Side-chain substitutions in a minibinder against Thermocrinis RecO

The site on the DNA repair protein RecO from Thermocrinis mixes aromatic and aliphatic side chains with lysines, a glutamate and a glutamine. A binder has to cover that oily surface while accommodating the polar groups around it. All structures and outcomes here are computed, and none has been measured at the bench.

Target sequence: MSAKAKVIVIKKFLVGEWDLLAYAYGTVGRCKIFVKRGFHPEESYCGFFEPFNLLTIDYHQSGDLLILNDLVSAKLYSYLALKSYDRFLWMSKVLQTILRWVAYYDSSIFKLLQSFLLLDVKNHNVFDIKLKVSLIKAMGIYRKVEDSSLASIIEKIDQENSLDRLERLRLSEKIYRSINEILEDILKGTLD

Starting 63-residue minibinder: DKEEFYFFFFSFFYSLYEQGNEEKLEEFYEQFKKEVGDNEDDDERDILKYMKFLLKELRKRKR

A model of the two together, with the target as the first chain:
């Protein structure tokens, strides 16, 4: 029986001569999508199954694979990564960050992924902290940070909603690494 | 995790090559090369080699 899903494409692989296997995350959680002849030059699928694209697919399940029946719609977010190398790096970082810690579908997390993915920002370290704090809160795993100076900085970033102010916030690489270690320790606890 | 991050580079750059987008492939190669500098690790070196190979192949195709 066929079904529909919304997914963000993570990566693609060639299978055999011209078939495509895409890894994705969306309304069905993490999934693998098999696209018959997806790399074939006469088919139009290859450009749609690019990293970062938001696809609505019609599929049927075969074991642990989603077999593509039809591509219903696409938002070609991969073109945003073409605008600049910096944007490609940010979009890659967002996708990697979410998928490192999240396997199951959650509507708040999927919304978070999409909103951060589309940001055109240069201050990657500050926005990475913002993303990770937002993810921790969406997962309901917040716990107190014992170092009062680092906790204050995290709270300042968490409470700030102005993109311009976040872009101007100066954060040393040393302090970023310390905060990132704390946030990743919190996220790592969810894997146990 | 570093390996997963670099896989985005390999996949995306191959797509640029397939599309014939020499301008963006060269732009991203030069910016990545600038970012890694003279002290690239083995993974960064492999990415640079792959991007350079793709540029050479694309230029041959357009010749």
């Amino acid at each position: 029986m066929s079904a529909k899903a919304k997914v963000i494409v993570i990566k693609k692989f060639l299978v055999g001569e011209w078939d495509l296997l895409a890894y994705a995350y969306g309304t069905v959680g993490r999934c693998k999508i098999f696209v018959k002849r997806g790399f074939h030059p006469e088919e139009s699928y290859c450009g749609f199954f690019e990293p970062f694209n938001l696809l609505t697919i019609d599929y049927h399940q075969s074991g642990d694979l989603l077999i593509l029946n039809d591509l219903v719609s696409a938002k070609l977010y991969s073109y945003l990564a073409l605008k600049s190398y910096d944007r490609f790096l940010w979009m890659s970082k967002v996708l990697q960050t979410i998928l490192r810690w999240v396997a199951y579908y959650d509507s708040s997390i999927f919304k978070l992924l999409q909103s951060f993915l589309l940001l055109d920002v240069k201050n990657h370290n500050v926005f990475d902290i913002k993303l990770k704090v937002s993810l921790i809160k969406a997962m309901g795993i917040y716990r107190k940070v014992e170092d009062s100076s680092l906790a204050s900085i995290i709270e300042k970033i968490d409470q700030e909603n102005s993109l311009d102010r976040l872009e101007r916030l100066r954060l040393s690489e040393k302090i970023y690494r310390s905060i990132n270690e704390i946030l990743e320790d919190i996220l790592k606890g969810t894997l146990d | 995790d570093k390996e997963e991050f670099y896989f985005f580079f390999f996949s995306f750059f191959y797509s640029l090559y397939e599309q014939g987008n020499e301008e963006k492939l060269e732009e991203f190669y030069e910016q990545f090369k600038k970012e890694v500098g003279d002290n690239e690790d083995d993974d960064e070196r492999d990415i640079l080699k792959y991007m350079k190979f793709l540029l050479k192949e694309l230029r041959k195709r357009k010749r």

The binder presents its first two helices to the site. Substituted residues always belong to the binder, and the residues they contact belong to the target. Each mutant is built from and compared with the parent, the best design up to that point.

1. p.Phe5Leu + p.Phe12Ile. In helix 1, Phe5 lies against target Ser92 and Gln96, and Phe12 against Ala81, Leu82 and Phe88. The mutant's affinity probably rises above the starting design's, and it becomes the parent. Leu5 keeps Gln96, and Ile12 keeps all of the old ring's partners. Binder Phe8 gains target Phe52 and Phe88, and binder Ser11 gains Pro51, although hydrogen bonds from binder Ser15 and Lys24 disappear. Smaller side chains may let the helix settle more closely.

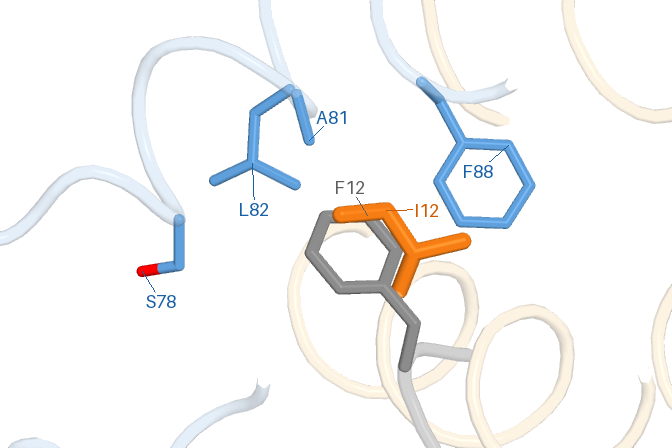
Position 12 in p.Phe12Ile beside target Ser78, Ala81, Leu82 and Phe88, with the old side chain gray, the new one orange and the target blue, as in all close-ups. Each close-up shows one of several predicted models, with close polar atoms joined by dashes; only those that persist from model to model count as bonds in the text.

2. p.Glu4Tyr + p.Phe28Met. Glu4 only grazes target Ile10 and Leu99, while Phe28, in helix 2, rests against Leu82, Ser84, Tyr85 and Phe88. Predicted affinity falls steeply, and the parent stands. The mutant cannot be placed reliably on the target. Losing a ring from this aromatic cluster is a plausible cause, but Tyr4 may contribute.

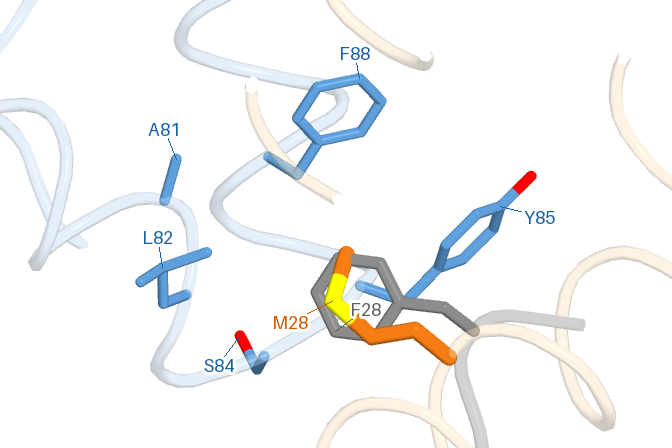
The p.Phe28Met substitution with target Ala81, Leu82, Ser84, Tyr85 and Phe88.

3. p.Leu5Ala + p.Ser11Leu + p.Phe32Met. Leu5 touches target Gln96, Ser11 meets Pro51 and hydrogen-bonds to Glu50, and Phe32 lies on Tyr85. With these substitutions, the target is expected to find the binder a far looser partner, so none is kept. No dependable binding arrangement emerges. The mutant gives up nonpolar bulk, a hydroxyl and a ring together, and their costs cannot be separated.

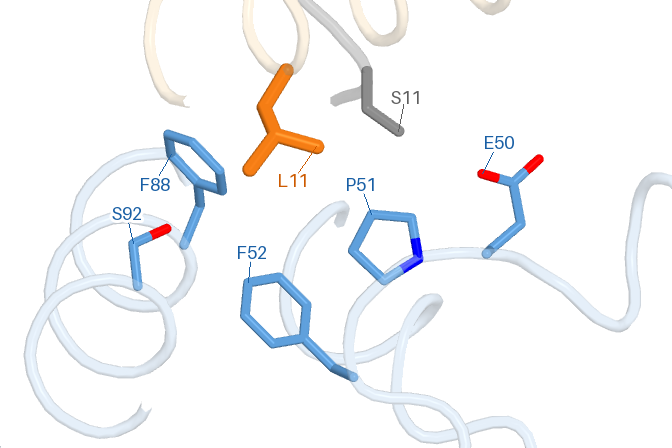
The p.Ser11Leu substitution with target Glu50, Pro51, Phe52, Phe88 and Ser92.

4. p.Phe9Leu + p.Glu35Gln. Phe9 contacts target Tyr85 and Phe88, and Glu35 leans on Tyr85 and hydrogen-bonds to it. This pair improves predicted affinity and is carried forward. Leu9 retains only Phe88, and Gln35 preserves the hydrogen bond without a charge. Binder Leu5 now reaches Phe88, Phe8 reaches Gln96, and Lys24 meets Lys83. Less crowding around target Phe88 could explain the gain, as could the neutral amide.

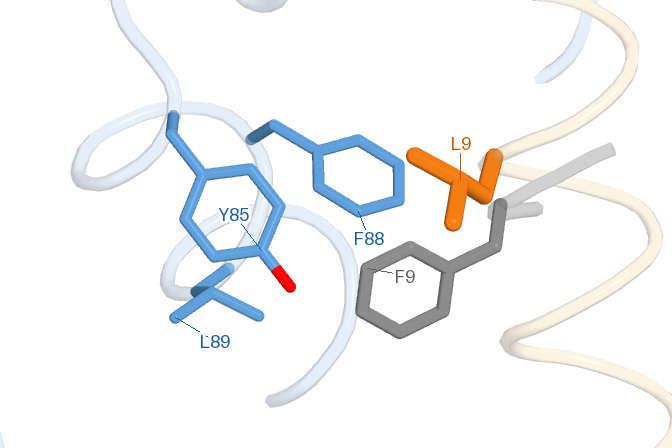
The p.Phe9Leu substitution with target Tyr85, Phe88 and Leu89.

5. p.Glu4Leu. Near the start of helix 1, Glu4 makes only glancing contact with target Gln96 and Leu99. The computed effect is favorable for binding, and the mutant becomes the parent. Leu4 sits against Ile10 and Gln96. This lone substitution takes the credit, probably because leucine covers nonpolar surface that a water-loving carboxylate leaves largely unused.

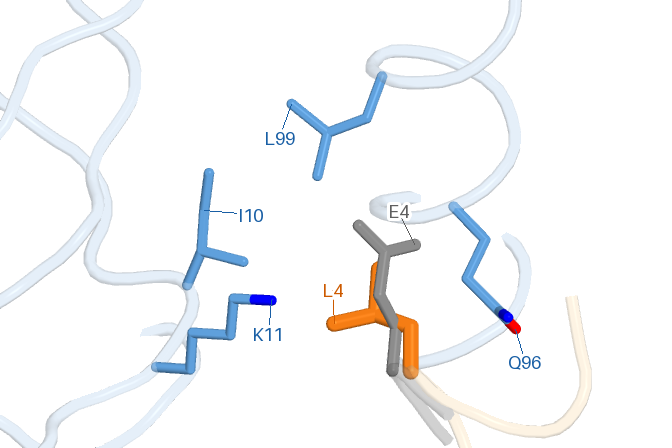
The p.Glu4Leu substitution with target Ile10, Lys11, Gln96 and Leu99.

6. p.Phe7Ala + p.Phe8Met + p.Ser11Asn. Phe7 lies along target Lys11 and Lys12. Phe8 is surrounded by Ile10, Pro51, Phe52, Phe88, Ser92 and Leu95, and Ser11 touches Pro51. In predicted binding, the mutant improves on the parent and replaces it. Ala7 still touches target Lys11. Met8 gives up Ile10 and Leu95 but adds Gln96, and Asn11 keeps Pro51 while hydrogen-bonding to the backbone of target Lys12. Binder Ile12 trades Ala81 for Pro51. A flexible methionine and a new polar anchor may both help, but neither is tested alone.

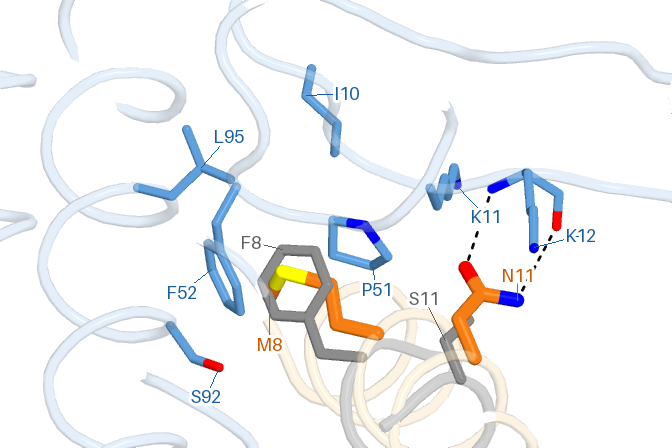
The p.Phe8Met + p.Ser11Asn substitutions with target Ile10, Lys11, Lys12, Pro51, Phe52, Ser92 and Leu95.

7. p.Leu25Ala. Leu25, in helix 2, has no persistent contact with the target. The mutant's affinity probably stays level with the parent's, and the parent is retained. Ala25 makes no lasting contact either, so this side chain appears to matter little to the interface.

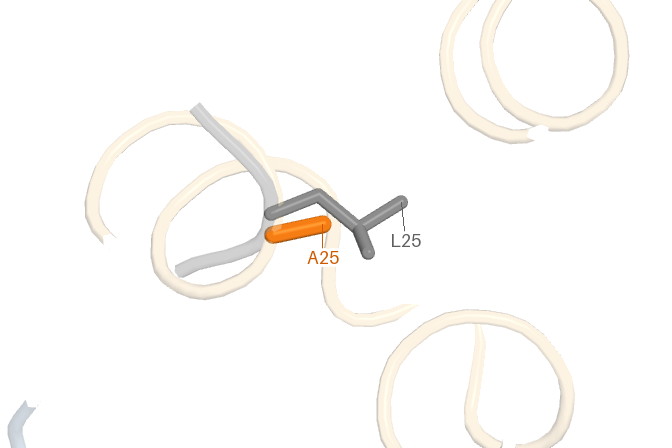
The p.Leu25Ala substitution, with no target residue near enough to draw.

8. p.Leu16Ile + p.Asp43Leu. Leu16 rests on target Leu82, while Asp43, in helix 3, has no regular target partner. Predicted affinity stays about the same, and neither substitution is adopted. Ile16 keeps Leu82, and Leu43 remains unengaged. An isomer of leucine apparently supplies equivalent nonpolar cover.

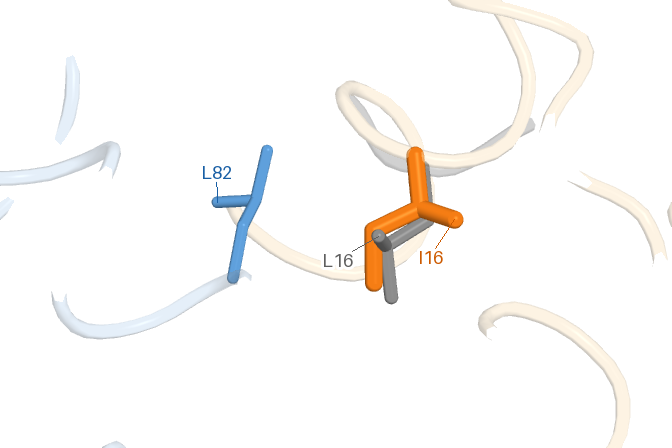
The p.Leu16Ile substitution with target Leu82.

9. p.Ile12Tyr + p.Phe32Trp. Ile12 sits among target Pro51, Phe52, Leu82 and Phe88, and Phe32 lies on Tyr85. The target is predicted to find this mutant a much looser partner, and the parent stays. Tyr12 adds contacts with Ala81 and Ser78, including a hydrogen bond to the latter's backbone, but Trp32 hardly reaches Tyr85. Binder Leu4 loses target Lys11, and Lys24 loses its packing against Lys83. The larger rings may disturb the seating of the helices by more than the added contacts repay.

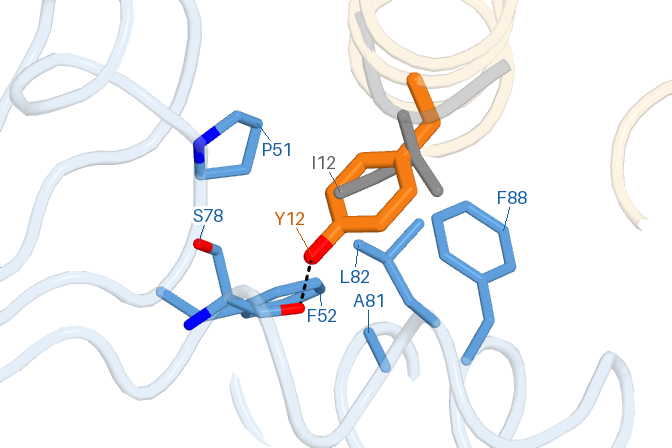
The p.Ile12Tyr substitution with target Pro51, Phe52, Ser78, Ala81, Leu82 and Phe88.

10. p.Leu4Glu + p.Met8Ile + p.Asn11Ser. Leu4 touches target Lys11 and Gln96. Met8 spans Pro51, Phe52, Phe88, Ser92 and Gln96, and Asn11 meets Pro51 and bonds to the Lys12 backbone. The combination greatly weakens predicted affinity and is dropped. Glu4 touches Ile10 and forms a salt bridge with target Lys11, but Ile8 loses Ser92 and Gln96, and Ser11 lacks the backbone bond. Binder Ile12 shifts from Pro51 and Phe52 toward Ala81. The salt bridge seems poor compensation, consistent with mutant 5.

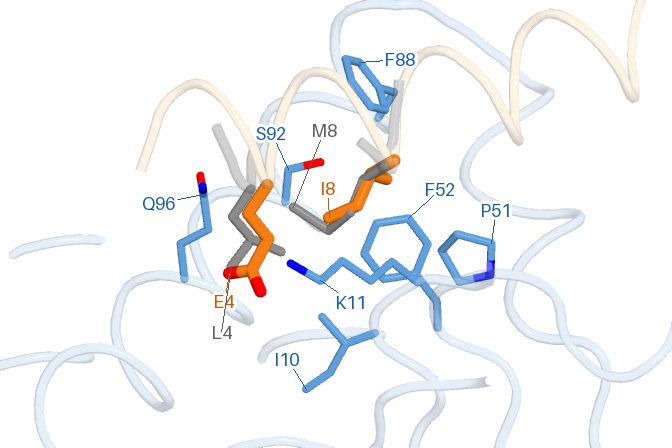
The p.Leu4Glu + p.Met8Ile substitutions with target Ile10, Lys11, Pro51, Phe52, Phe88, Ser92 and Gln96.

11. p.Asn11Gln + p.Leu16Ile + p.Gln19Arg. Asn11 engages target Pro51 and the Lys12 backbone, Leu16 touches Leu82, and Gln19 brushes Tyr79 and Leu82. The computed effect is roughly neutral for binding, so the parent continues. Gln11 preserves both interactions and adds target Lys11, which binder Ala7 loses. Ile16 and Arg19 both contact Leu82. Either amide appears able to supply the backbone bond.

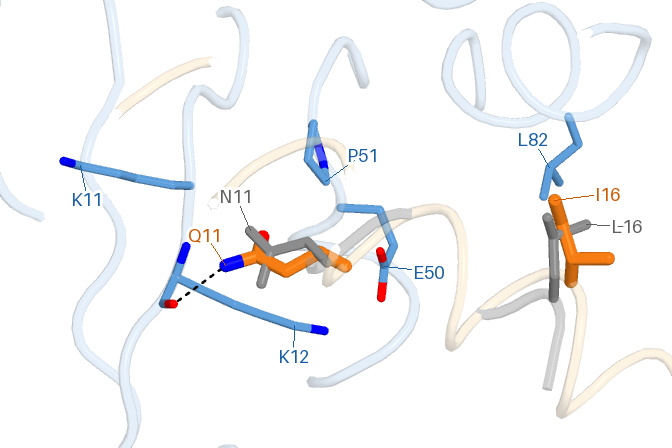
The p.Asn11Gln + p.Leu16Ile substitutions with target Lys11, Lys12, Glu50, Pro51 and Leu82.

12. p.Glu27Asn + p.Phe32Leu. Both old residues engage target Tyr85, Glu27 by a hydrogen bond to its backbone and Phe32 by packing. In predicted binding, this is a long step backward, and it is not kept. Asn27 and Leu32 scarcely meet Tyr85. Binder Ile12 also loses Phe52, and Lys24 its bond to the Lys83 backbone. The shorter side chains probably loosen helix 2's hold.

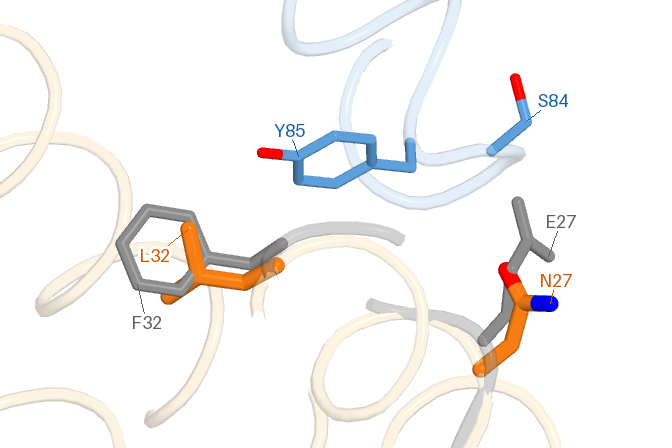
The p.Glu27Asn + p.Phe32Leu substitutions with target Ser84 and Tyr85.

13. p.Leu9Trp + p.Phe28Met. Leu9 touches target Phe88, and Phe28 covers Ser84, Tyr85 and Phe88. Affinity probably sinks far below that of the parent, which remains in place. As in mutant 2, which also carries Met28, the binder's position is uncertain. The repetition casts suspicion on losing Phe28, though tryptophan could also crowd target Phe88.

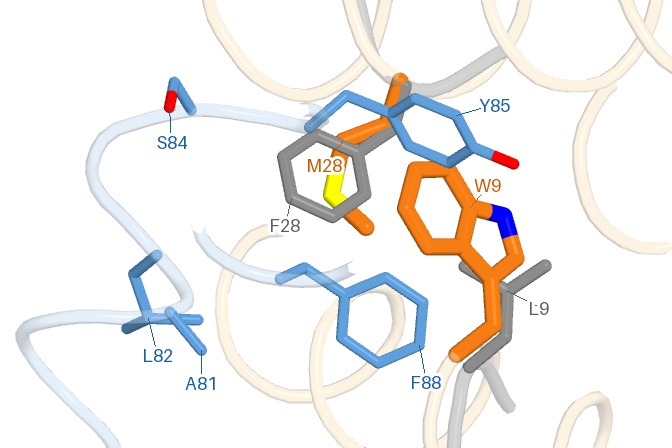
The p.Leu9Trp + p.Phe28Met substitutions, superposed on the parent's pose, with target Ala81, Leu82, Ser84, Tyr85 and Phe88.

14. p.Gln19Met + p.Phe28His. Gln19 skims target Tyr79 and Leu82, and Phe28 lies against Ser84, Tyr85 and Phe88. Predicted affinity drops sharply, and the parent is unchanged. Met19 stays peripheral. His28 keeps Ser84 and Tyr85, adds Leu82 and bonds to the Ala81 backbone, but loses Phe88. Binder Ile12 loses Pro51 and Phe52, and Glu27 its bond to Tyr85. A smaller, polar ring is probably a poor fit here.

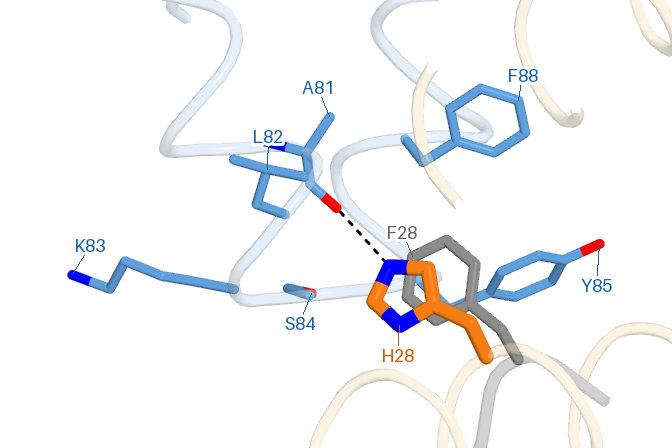
The p.Phe28His substitution with target Ala81, Leu82, Lys83, Ser84, Tyr85 and Phe88.

15. p.Asp1Leu + p.Leu16Val. Asp1, at the amino terminus, has only marginal contact with target Gln96, and Leu16 rests on Leu82. The target is expected to hold this mutant far more loosely, so it is set aside. Yet the Leu1 backbone bonds to Gln96, Val16 keeps Leu82, and binder Ser15 gains Leu82. The contacts do not explain the loss.

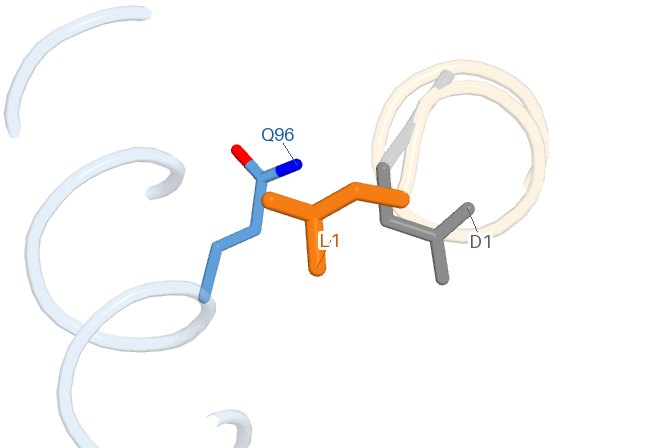
The p.Asp1Leu substitution with target Gln96.

16. p.Leu16Arg + p.Glu27Asp. Leu16 contacts target Leu82, and Glu27 bonds to the Tyr85 backbone. The pair severely weakens predicted affinity and is not carried forward. Arg16 keeps Leu82 and bonds to its backbone, but Asp27 loses steady contact with the target, and binder Lys24 no longer lies against Lys83. Aspartate may be too short, echoing mutant 12, and a charge beside Leu82 may add to the cost.

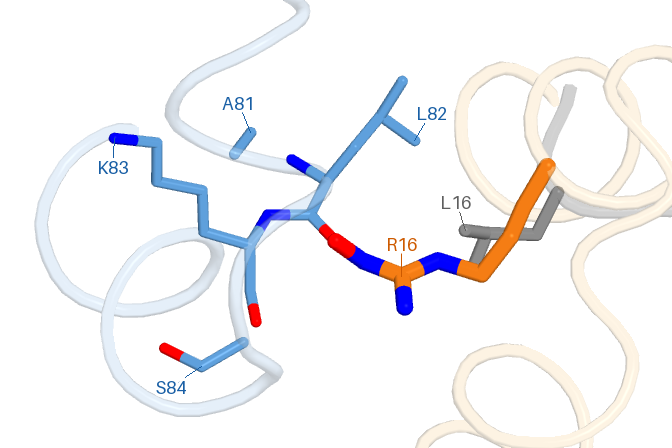
The p.Leu16Arg substitution with target Ala81, Leu82, Lys83 and Ser84.

17. p.Leu5Phe + p.Asn11Ser. Leu5 touches target Phe88, and Asn11 engages Pro51 and the Lys12 backbone. The computed effect is strongly unfavorable for binding, and the parent stands. The binder docks differently, with Phe5 against Leu82, Ser84, Tyr85 and Phe88, and Ser11 hydrogen-bonded to target Lys12 and Glu50. Phe5 occupies the patch that binder Phe28 covers in the parent, suggesting that the added bulk, the missing amide or both destabilize the original arrangement.

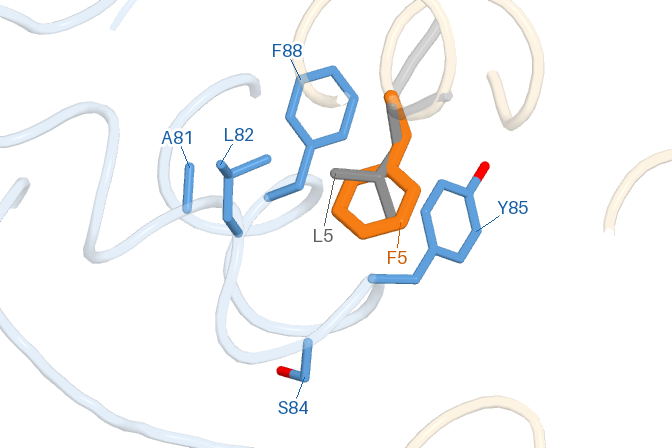
The p.Leu5Phe substitution, with the parent superposed on the mutant's pose, beside target Ala81, Leu82, Ser84, Tyr85 and Phe88.

The best design overall is mutant 6, which carries p.Glu4Leu + p.Phe5Leu + p.Phe7Ala + p.Phe8Met + p.Phe9Leu + p.Ser11Asn + p.Phe12Ile + p.Glu35Gln. It is predicted to bind far better than the starting design, and its interface is modelled with confidence.

Final sequence: DKELLYAMLFNIFYSLYEQGNEEKLEEFYEQFKKQVGDNEDDDERDILKYMKFLLKELRKRKR

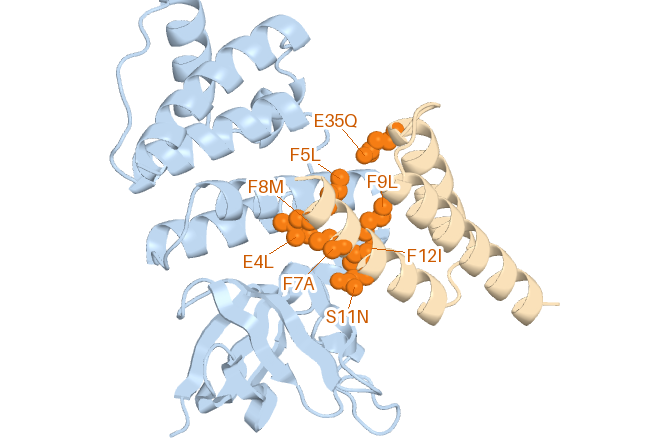
The final complex, with the target pale blue, the binder pale orange and side chains that differ from the start as orange spheres.

On helix 1, the predictions favor aliphatic side chains over a row of phenylalanines. Binder Leu5, Met8, Leu9 and Ile12 surround target Phe88, with Met8 and Ile12 also covering Pro51 and Phe52. Leucine suits position 4 beside target Gln96, and alanine suffices at 7. Position 11 does best with an amide that reaches the target's Lys12 backbone, and position 16 accepts leucine or isoleucine against Leu82.

On helix 2, they favor keeping binder Phe28 and Phe32 against target Tyr85, with Glu27 and Gln35 supplying hydrogen bonds to it. Positions 25 and 43 appear tolerant. The changes to avoid are large rings at 5, 9 or 12, a carboxylate at 4, a shorter residue at 27, and replacement of Phe28 or Phe32. Only the preference at position 4 is isolated by a single substitution, and the other preferences are inferred from combinations. A new hydrogen bond or salt bridge does not rescue predicted binding in the mutants that lose packing elsewhere.